A binder for this site on glutathione peroxidase had to grip a surface made mostly of loops and rich in arginine, lysine, asparagine and glutamine. Such side chains are comfortable in water, as are the exposed backbone groups between them, so burying them pays only if the binder supplies suitable partners. A few nonpolar side chains offered places for hydrophobic packing.

Target sequence: MAIHEHDCRTHRGEPFNLQALKGQVLLIVNVASRCGYTPQLRELERLYGRYRDRGFTVLAFPCNQFARQAPESALDFCAMSSSQYGVTFPIMQKVKVNGSQAHPLFKELKQHAPGVLGTTLIKWNFTKFLVGRDGRVIRRFAPGEGRDVLALALEEALDET

Starting antibody Fv: VH: QVQLQQSGPRLVRPSQTLSLTCAISGDSVSSKTATWSWIRQSPSRGLEWLGRTYPYYPGINDYAVSVKSRITVNPDTSRNQFTLQLNSVTPEDTALYYCARYGGEEIGAAFAYWGQGTLVTVSS VL: QSALTQPASVSGSPGQSITISCTGTSSDFGYDGDVTWYQQHPDKAPKVLLYYDDERASGVSSRFSGSKSGNTASLTISGLQAEDQADYHCSSALNDYHEVFGGGTKLTVL

The two are predicted to dock like this:
Amino acid sequence: MAIHEHDCRTHRGEPFNLQALKGQVLLIVNVASRCGYTPQLRELERLYGRYRDRGFTVLAFPCNQFARQAPESALDFCAMSSSQYGVTFPIMQKVKVNGSQAHPLFKELKQHAPGVLGTTLIKWNFTKFLVGRDGRVIRRFAPGEGRDVLALALEEALDET
Amino acid sequence: QVQLQQSGPRLVRPSQTLSLTCAISGDSVSSKTATWSWIRQSPSRGLEWLGRTYPYYPGINDYAVSVKSRITVNPDTSRNQFTLQLNSVTPEDTALYYCARYGGEEIGAAFAYWGQGTLVTVSS
Amino acid sequence: QSALTQPASVSGSPGQSITISCTGTSSDFGYDGDVTWYQQHPDKAPKVLLYYDDERASGVSSRFSGSKSGNTASLTISGLQAEDQADYHCSSALNDYHEVFGGGTKLTVL
């Protein structure tokens, strides 16, 4: 199933037009507010600012499945991310990313970019999935992977037609 | 190889404060990937979660409604431990008390590591 | 009352399958309503069996399986063995902030 065909919602619960993002490179990320990695929201904003004019968007989905580190509503997450980290990329609906009730988008992402050693489970907050302009899932990044590795992969994806 | 070692008194008188300590080895109380909780167990109520602390957000804890007015959970980074303080105890607080780690990159959604348990009796 | 309800006891013979239920209200299974199952032998701390309703923890036998439908989660133990005699607890997140446990189920292997 193509990534752009999934029913996604904004932090307000309103339909998000994922089809309008065809032709853009996407970074799809599960995020948290009470995590040691939460400062990565600032780094993601820097990436968005650097590459948005070349057809790049970040989609951030709050998720409470990892140590209860995102218990607030998506509305409150959006307010916090904007005020504390200056986030301007889309904050989406709160989702599950693992288990039988995981959001269909994350089920597809996990299948097309499995983790090391064949497991598909997302292991932690700030796991990132890079999606090419045509909707192809390129790879996943663990929260601890260096920003230079991510930026290189992003540049390569942006250079494809 | 994460291990949790508990210490504290086993007998506390009514109206006093119950204080327990959970020492951590094989991990840091400031771990980016975990939260730290106290859970107690009694024959009448089974397992009962009491509260958690968030290591990167001092002063932000979640507490069970039943004990919210009496409980404090504090991390201590210098000793790599966290503590339980339960004020104004009654005999209904008699229980086996556990500390536990929730999360970690190996299992992000469970209490996978537990202390050995401390049976605390509240009696005159 | 936001407690998860489990039967107080269940029993089975070696080789049989048994199922332990865990029933709550929709508020007991809030937004992050995934169920975790724990096994507890006498004088020991609980050990995680399943999380995300049906995902087995590392090292847990495939004889243990889980499901959830509506407000009821189930733990099934197939090929019952003597060492399965233990207490079994379910848990979930209440209102995304709090943990809640079921009352526990004592499994006797006859």

Residues are numbered sequentially along each chain, not by an antibody numbering scheme. None of these binders was made or assayed; all structures and binding effects are predictions. Each variant was built from and compared with the reference, meaning the best design so far, initially the starting Fv.

## Variant 1: light-chain 52

Changing light-chain Tyr52 to Lys, in CDR-L2, gave a variant far inferior by the score. The tyrosine had rested against target Gln65, Asn98, Gly99 and Leu121 and hydrogen-bonded to Asn98. With lysine, the complex could not be modelled reliably. A flexible cation was probably a poor substitute for a broad ring on this basic surface.

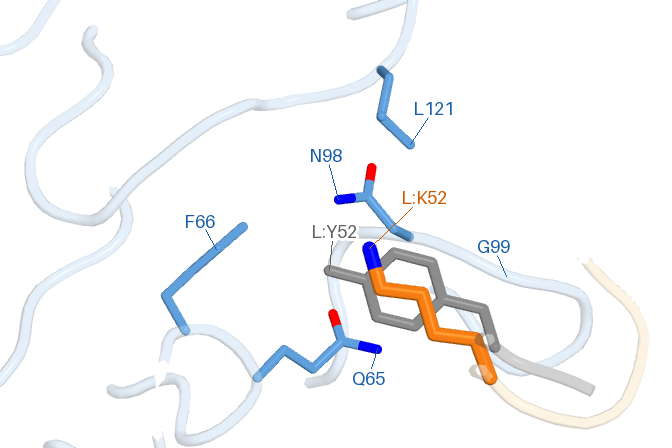
Light-chain Tyr52 to Lys near target Gln65, Asn98 and Leu121, with the old side chain gray, the new one orange and target residues blue. In every panel, a dashed line is a polar contact in that particular model; the text goes by what most predictions agree on, which may be fewer bonds.

## Variant 2: heavy-chain 57

Heavy-chain Tyr57 to Leu, in CDR-H2, was inferior to the reference. Both side chains lay against target Arg34, but their neighbors' contacts shifted. Heavy-chain Tyr56 reached target Cys35 and Gln69, and heavy-chain Thr33 reached target Tyr37. Meanwhile, target Arg68 lost its contact with heavy-chain Arg52 and its backbone hydrogen bond with heavy-chain Tyr54. The ring may therefore have helped seat the whole loop.

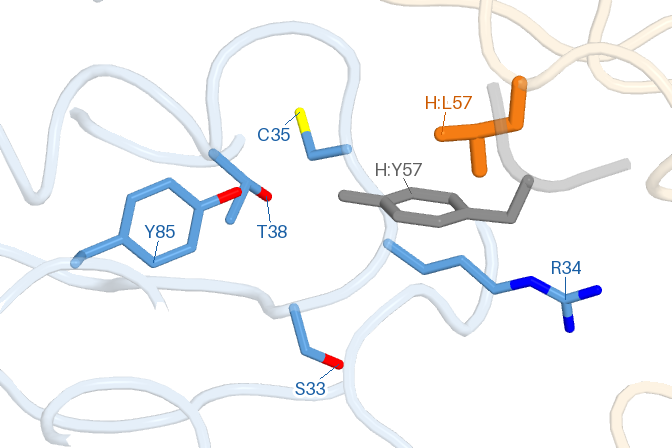
Heavy-chain Tyr57 to Leu beside target Ser33, Arg34 and Cys35.

## Variant 3: light-chain 55

The CDR-L2 edit, light-chain Glu55 to Asp, proved inferior by the score. Glutamate had packed against target Leu121, whereas aspartate only grazed Leu121 and Gly99. Because the charge was unchanged, the likely cost was reach: even an acidic side chain packs with its methylene groups, and aspartate has one fewer.

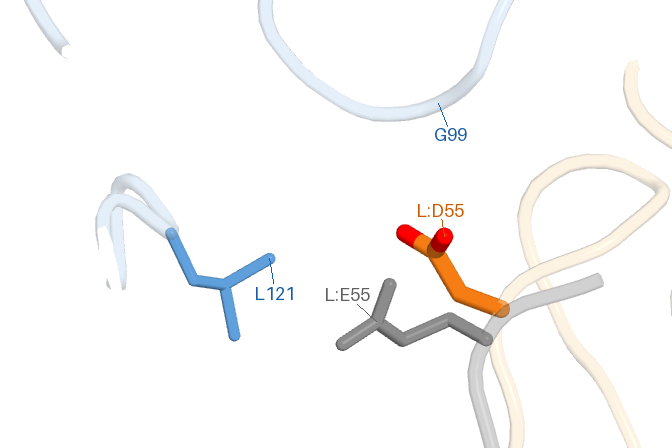
Light-chain Glu55 to Asp with target Gly99 and Leu121.

## Variant 4: heavy-chain 105

Heavy-chain Glu105 to Pro, in CDR-H3, left the score essentially unchanged. Glutamate had only skimmed target Lys123, Trp124 and Pro143, and proline kept a faint contact with Lys123. Apparently little was at stake in either case, and the reference stayed as it was.

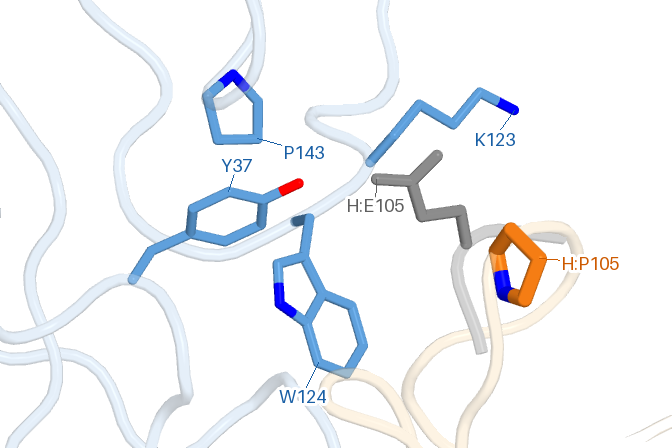
Heavy-chain Glu105 to Pro near target Lys123, Trp124 and Pro143.

## Variant 5: heavy-chain 34, light-chain 34 and 96

This variant combined heavy-chain Ala34 to Leu (CDR-H1), light-chain Asp34 to Lys (CDR-L1) and light-chain Asp96 to Glu (CDR-L3). By the score, it was greatly inferior. Light-chain Asp34 had hydrogen-bonded to target Gln65 and formed a salt bridge with target Lys96. Lysine lost both and put a positive charge near target Arg68, which also lost contact with heavy-chain Tyr102.

The leucine remained peripheral, while the glutamate kept its predecessor's contacts with target Asn64, Pro71 and Lys94 and added a hydrogen bond to Asn64. Charge reversal was thus the likeliest culprit, though it was not tested alone.

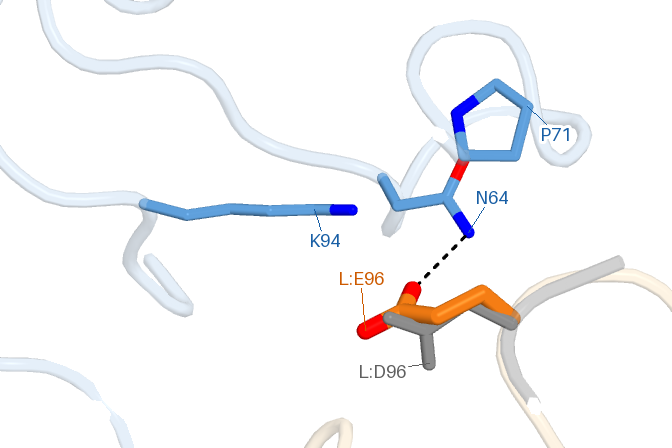
Light-chain Asp96 to Glu among target Asn64, Pro71 and Lys94.

## Variant 6: light-chain 52

With light-chain Tyr52 to Gly, the design was inferior by a wide margin. Glycine removed the ring that had spanned target Gln65, Asn98, Gly99 and Leu121, and no trustworthy binding arrangement emerged. Since lysine had fared similarly, loss of the tyrosine explained both results more plausibly than added charge alone.

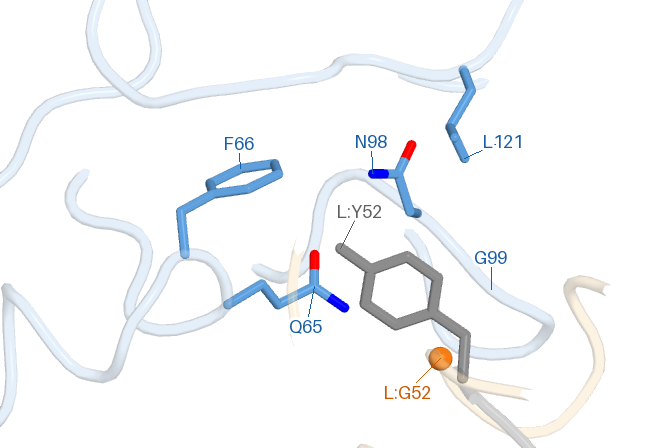
Light-chain Tyr52 to Gly near target Gln65, Asn98, Gly99 and Leu121.

## Variant 7: light-chain 96

Light-chain Asp96 to Val scored on a par with the reference and was not retained. Valine gave up the salt bridge to target Lys94 but still packed against target Pro71, and its backbone still bonded to target Asn64. Elsewhere, light-chain Tyr31 and Asp32 gained backbone hydrogen bonds to the target, while heavy-chain Tyr102 lost hold of target Arg68. The salt bridge seemed dispensable, or at least replaceable.

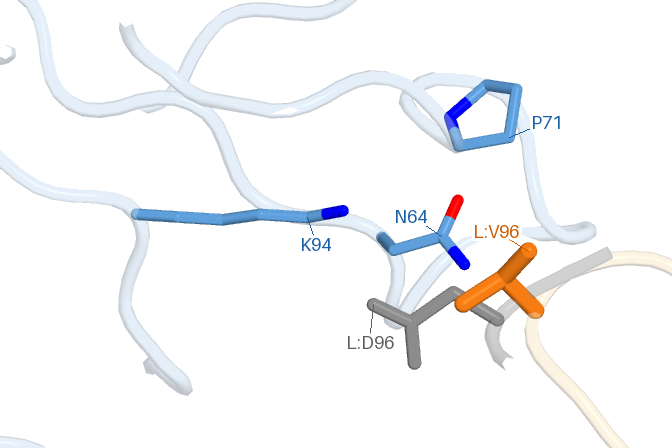
Light-chain Asp96 to Val with target Asn64, Pro71 and Lys94.

## Variant 8: heavy-chain 108

Heavy-chain Gly108 to Pro, in CDR-H3, was superior by the score and became the reference. Glycine had offered only a backbone-to-backbone hydrogen bond with target Ala67. Proline preserved it and laid its ring against target Phe66 and Trp124. Other contacts appeared too, including a hydrogen bond from light-chain Tyr52 to the backbone of target Gln65. Added nonpolar packing probably helped, and proline's rigidity may have lowered the cost of ordering the loop.

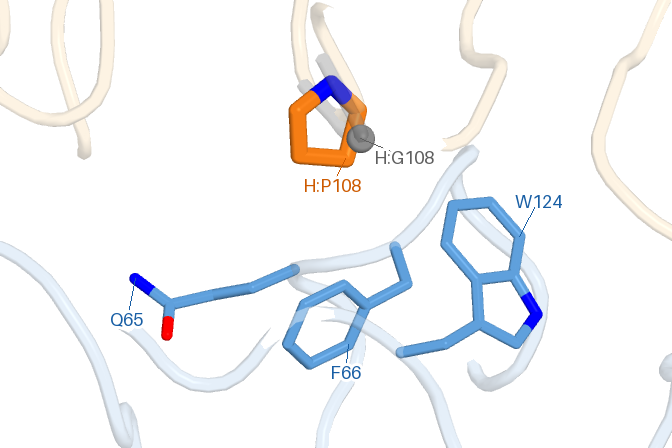
Heavy-chain Gly108 to Pro beside target Gln65, Phe66 and Trp124.

## Variant 9: heavy-chain 54 and 102, light-chain 96

Heavy-chain Tyr54 to Gly (CDR-H2), heavy-chain Tyr102 to Phe (CDR-H3) and light-chain Asp96 to Glu together yielded an inferior score. Tyr54 had packed against target Arg34, Arg68 and Gln69 and bonded to the Arg68 backbone; glycine made no lasting contact. Phenylalanine kept its ring against target Ala67 and Arg68 but lacked the hydroxyl that had bonded to Arg68. Glutamate added a hydrogen bond to target Asn64 but here lost the salt bridge to target Lys94. Removing the Tyr54 ring looked most costly, although the effects could not be separated.

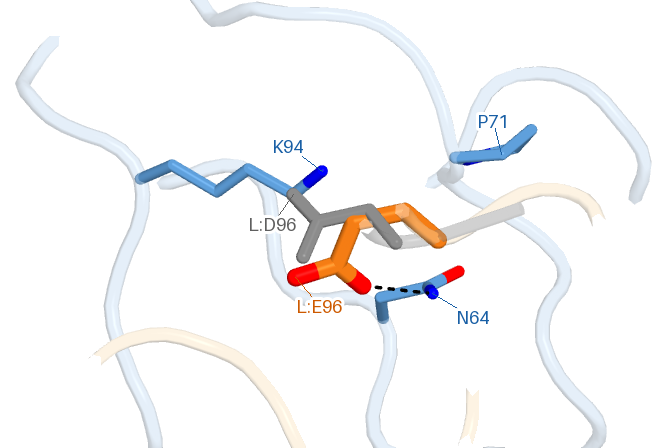
Light-chain Asp96 to Glu near target Asn64, Pro71 and Lys94.

## Variant 10: heavy-chain 102

Changing heavy-chain Tyr102 to Gln produced a superior variant, which became the reference with Pro108 still in place. Glutamine kept the packing against target Ala67 but surrendered the tyrosine's packing and hydrogen bond with target Arg68. Nearby, heavy-chain Thr35 gained a hydrogen bond to the Ala67 backbone, while heavy-chain Lys32 lost one to target Gln69. The slimmer side chain may have let the binder settle better around Ala67.

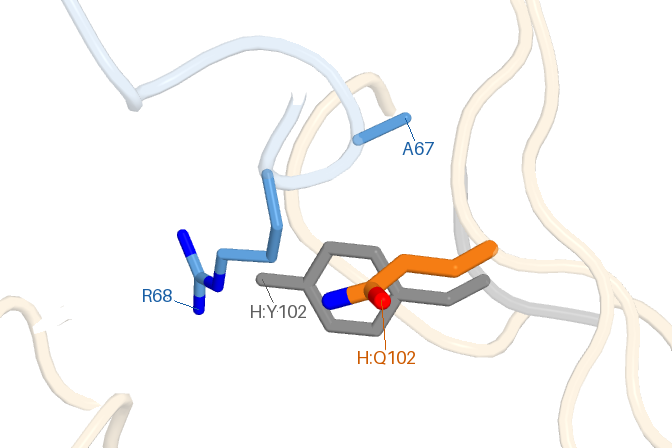
Heavy-chain Tyr102 to Gln beside target Ala67 and Arg68.

## Variant 11: heavy-chain 102, 105 and 109

Within CDR-H3, heavy-chain Gln102 to Tyr was combined with Glu105 to Pro and Ala109 to Gly. The result was far inferior by the score. Tyrosine regained target Arg68, and the bond from heavy-chain Thr35 to target Ala67 disappeared. Glu105 had packed against target Lys123 in this reference, but proline hardly reached it. Glycine lost alanine's faint contact with Arg68 and may have loosened the loop. Undoing the previous edit probably contributed, but these modest contact changes did not fully explain so large a drop.

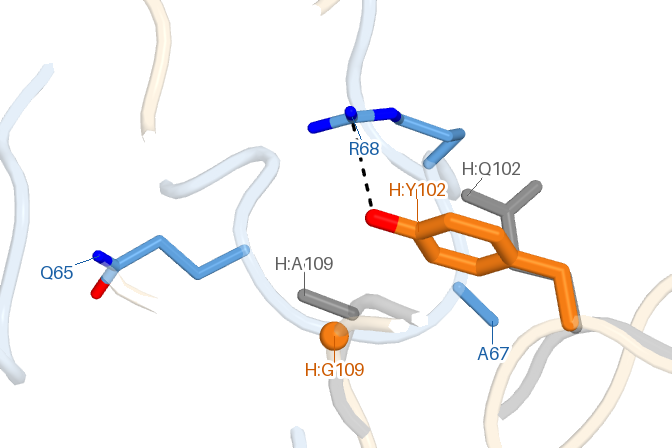
Heavy-chain Gln102 to Tyr and Ala109 to Gly with target Gln65, Ala67 and Arg68.

## Variant 12: heavy-chain 33, 105 and 108

Heavy-chain Thr33 to Phe (CDR-H1), together with heavy-chain Glu105 to Ile and Pro108 to Gly, came out about level with the reference, which was kept. Glycine forfeited the packing against target Phe66 and Trp124. However, phenylalanine kept threonine's contact with Trp124 and also reached target Tyr37. Isoleucine packed against target Lys123 as glutamate had, and heavy-chain Glu106 gained a salt bridge to that lysine. These gains may have offset the missing proline.

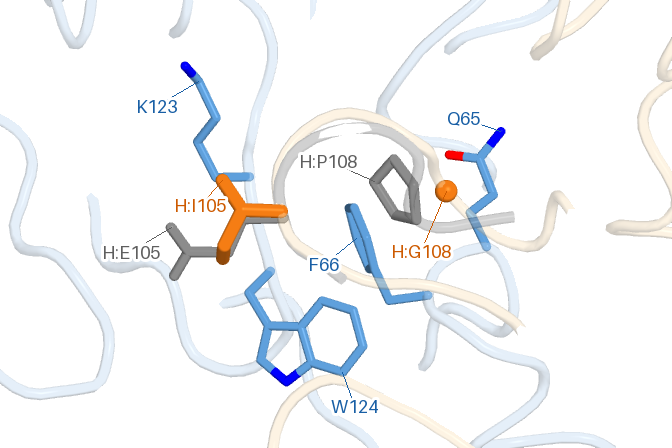
Heavy-chain Pro108 to Gly and Glu105 to Ile near target Phe66, Lys123 and Trp124.

## Variant 13: light-chain 33

The edit light-chain Gly33 to Tyr, in CDR-L1, made no appreciable difference to the score and was set aside. Like glycine, tyrosine merely brushed target Lys96. Light-chain Glu99 gained packing against target Arg68, while light-chain Asp34 lost its packing against Lys96. The added ring apparently found little surface to cover.

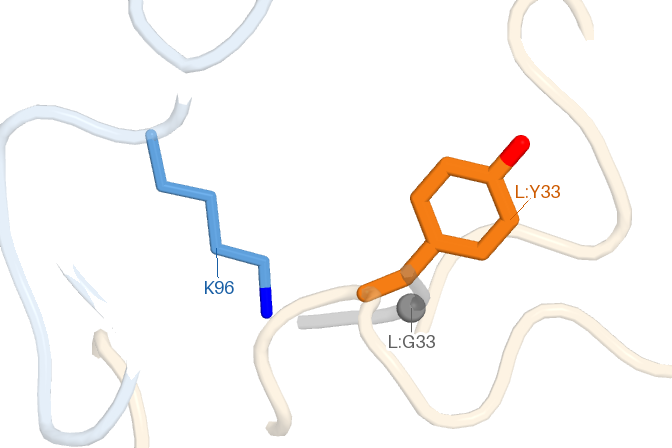
Light-chain Gly33 to Tyr beside target Lys96.

## Variant 14: heavy-chain 56 and 109, light-chain 96

Heavy-chain Tyr56 to Gln (CDR-H2), heavy-chain Ala109 to Ser and light-chain Asp96 to Gln were made together. This variant was superior by the score, and all three edits were kept. Gln56 lay against target Gly36 as tyrosine had. Ser109 remained marginal, adding a slight contact with target Ala67. Gln96 preserved the contacts with target Asn64 and Pro71 and exchanged the salt bridge to target Lys94 for a hydrogen bond. Heavy-chain Lys32 also recovered its backbone bond to target Gln69. A neutral amide may have been cheaper to bury than aspartate, but no single edit could be credited.

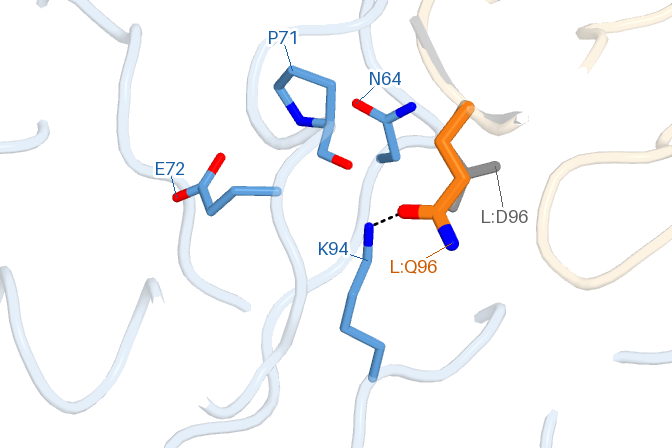
Light-chain Asp96 to Gln among target Asn64, Pro71, Glu72 and Lys94.

## The resulting design

Variant 14 was the best overall, far superior to the start by the score, and its interface was predicted with confidence. It carried heavy-chain Gln56, Gln102, Pro108 and Ser109, and light-chain Gln96.

Final sequence: VH: QVQLQQSGPRLVRPSQTLSLTCAISGDSVSSKTATWSWIRQSPSRGLEWLGRTYPQYPGINDYAVSVKSRITVNPDTSRNQFTLQLNSVTPEDTALYYCARQGGEEIPSAFAYWGQGTLVTVSS VL: QSALTQPASVSGSPGQSITISCTGTSSDFGYDGDVTWYQQHPDKAPKVLLYYDDERASGVSSRFSGSKSGNTASLTISGLQAEDQADYHCSSALNQYHEVFGGGTKLTVL

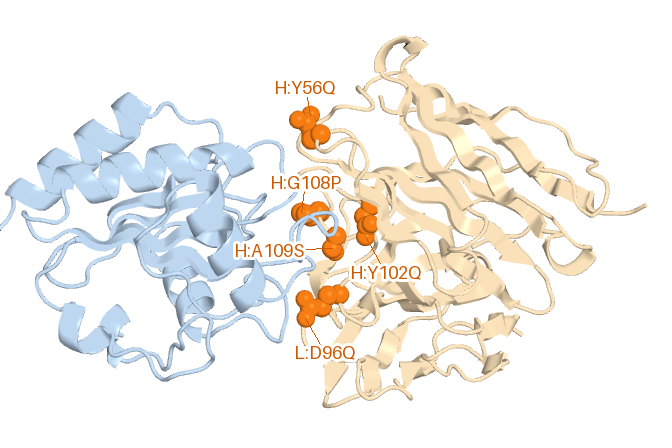
The whole final complex, with the target pale blue, the binder pale orange and side chains that differ from the start as orange spheres.

## What the target wants

The predictions most clearly favored tyrosine at light-chain 52, covering the target patch around Gln65, Asn98 and Leu121, with glutamate at light-chain 55 long enough to reach Leu121. They also favored tyrosine near target Arg34 at heavy-chain 57 and, less certainly, 54. In CDR-H3, compact side chains were preferred: proline at heavy-chain 108 against target Phe66 and Trp124, and glutamine over tyrosine at heavy-chain 102 against target Ala67.

Acidic residues met several of the target's positive charges: light-chain Asp34 paired with Lys96, light-chain Glu99 with Arg68, and heavy-chain Asp62 with Arg34, though the last two were never varied. Light-chain 96 needed no charge, keeping its backbone bond and packing with neutral side chains. For predicted binding, the things to avoid were removing the anchoring tyrosines, shortening light-chain Glu55 and, probably, placing a positive charge at light-chain 34.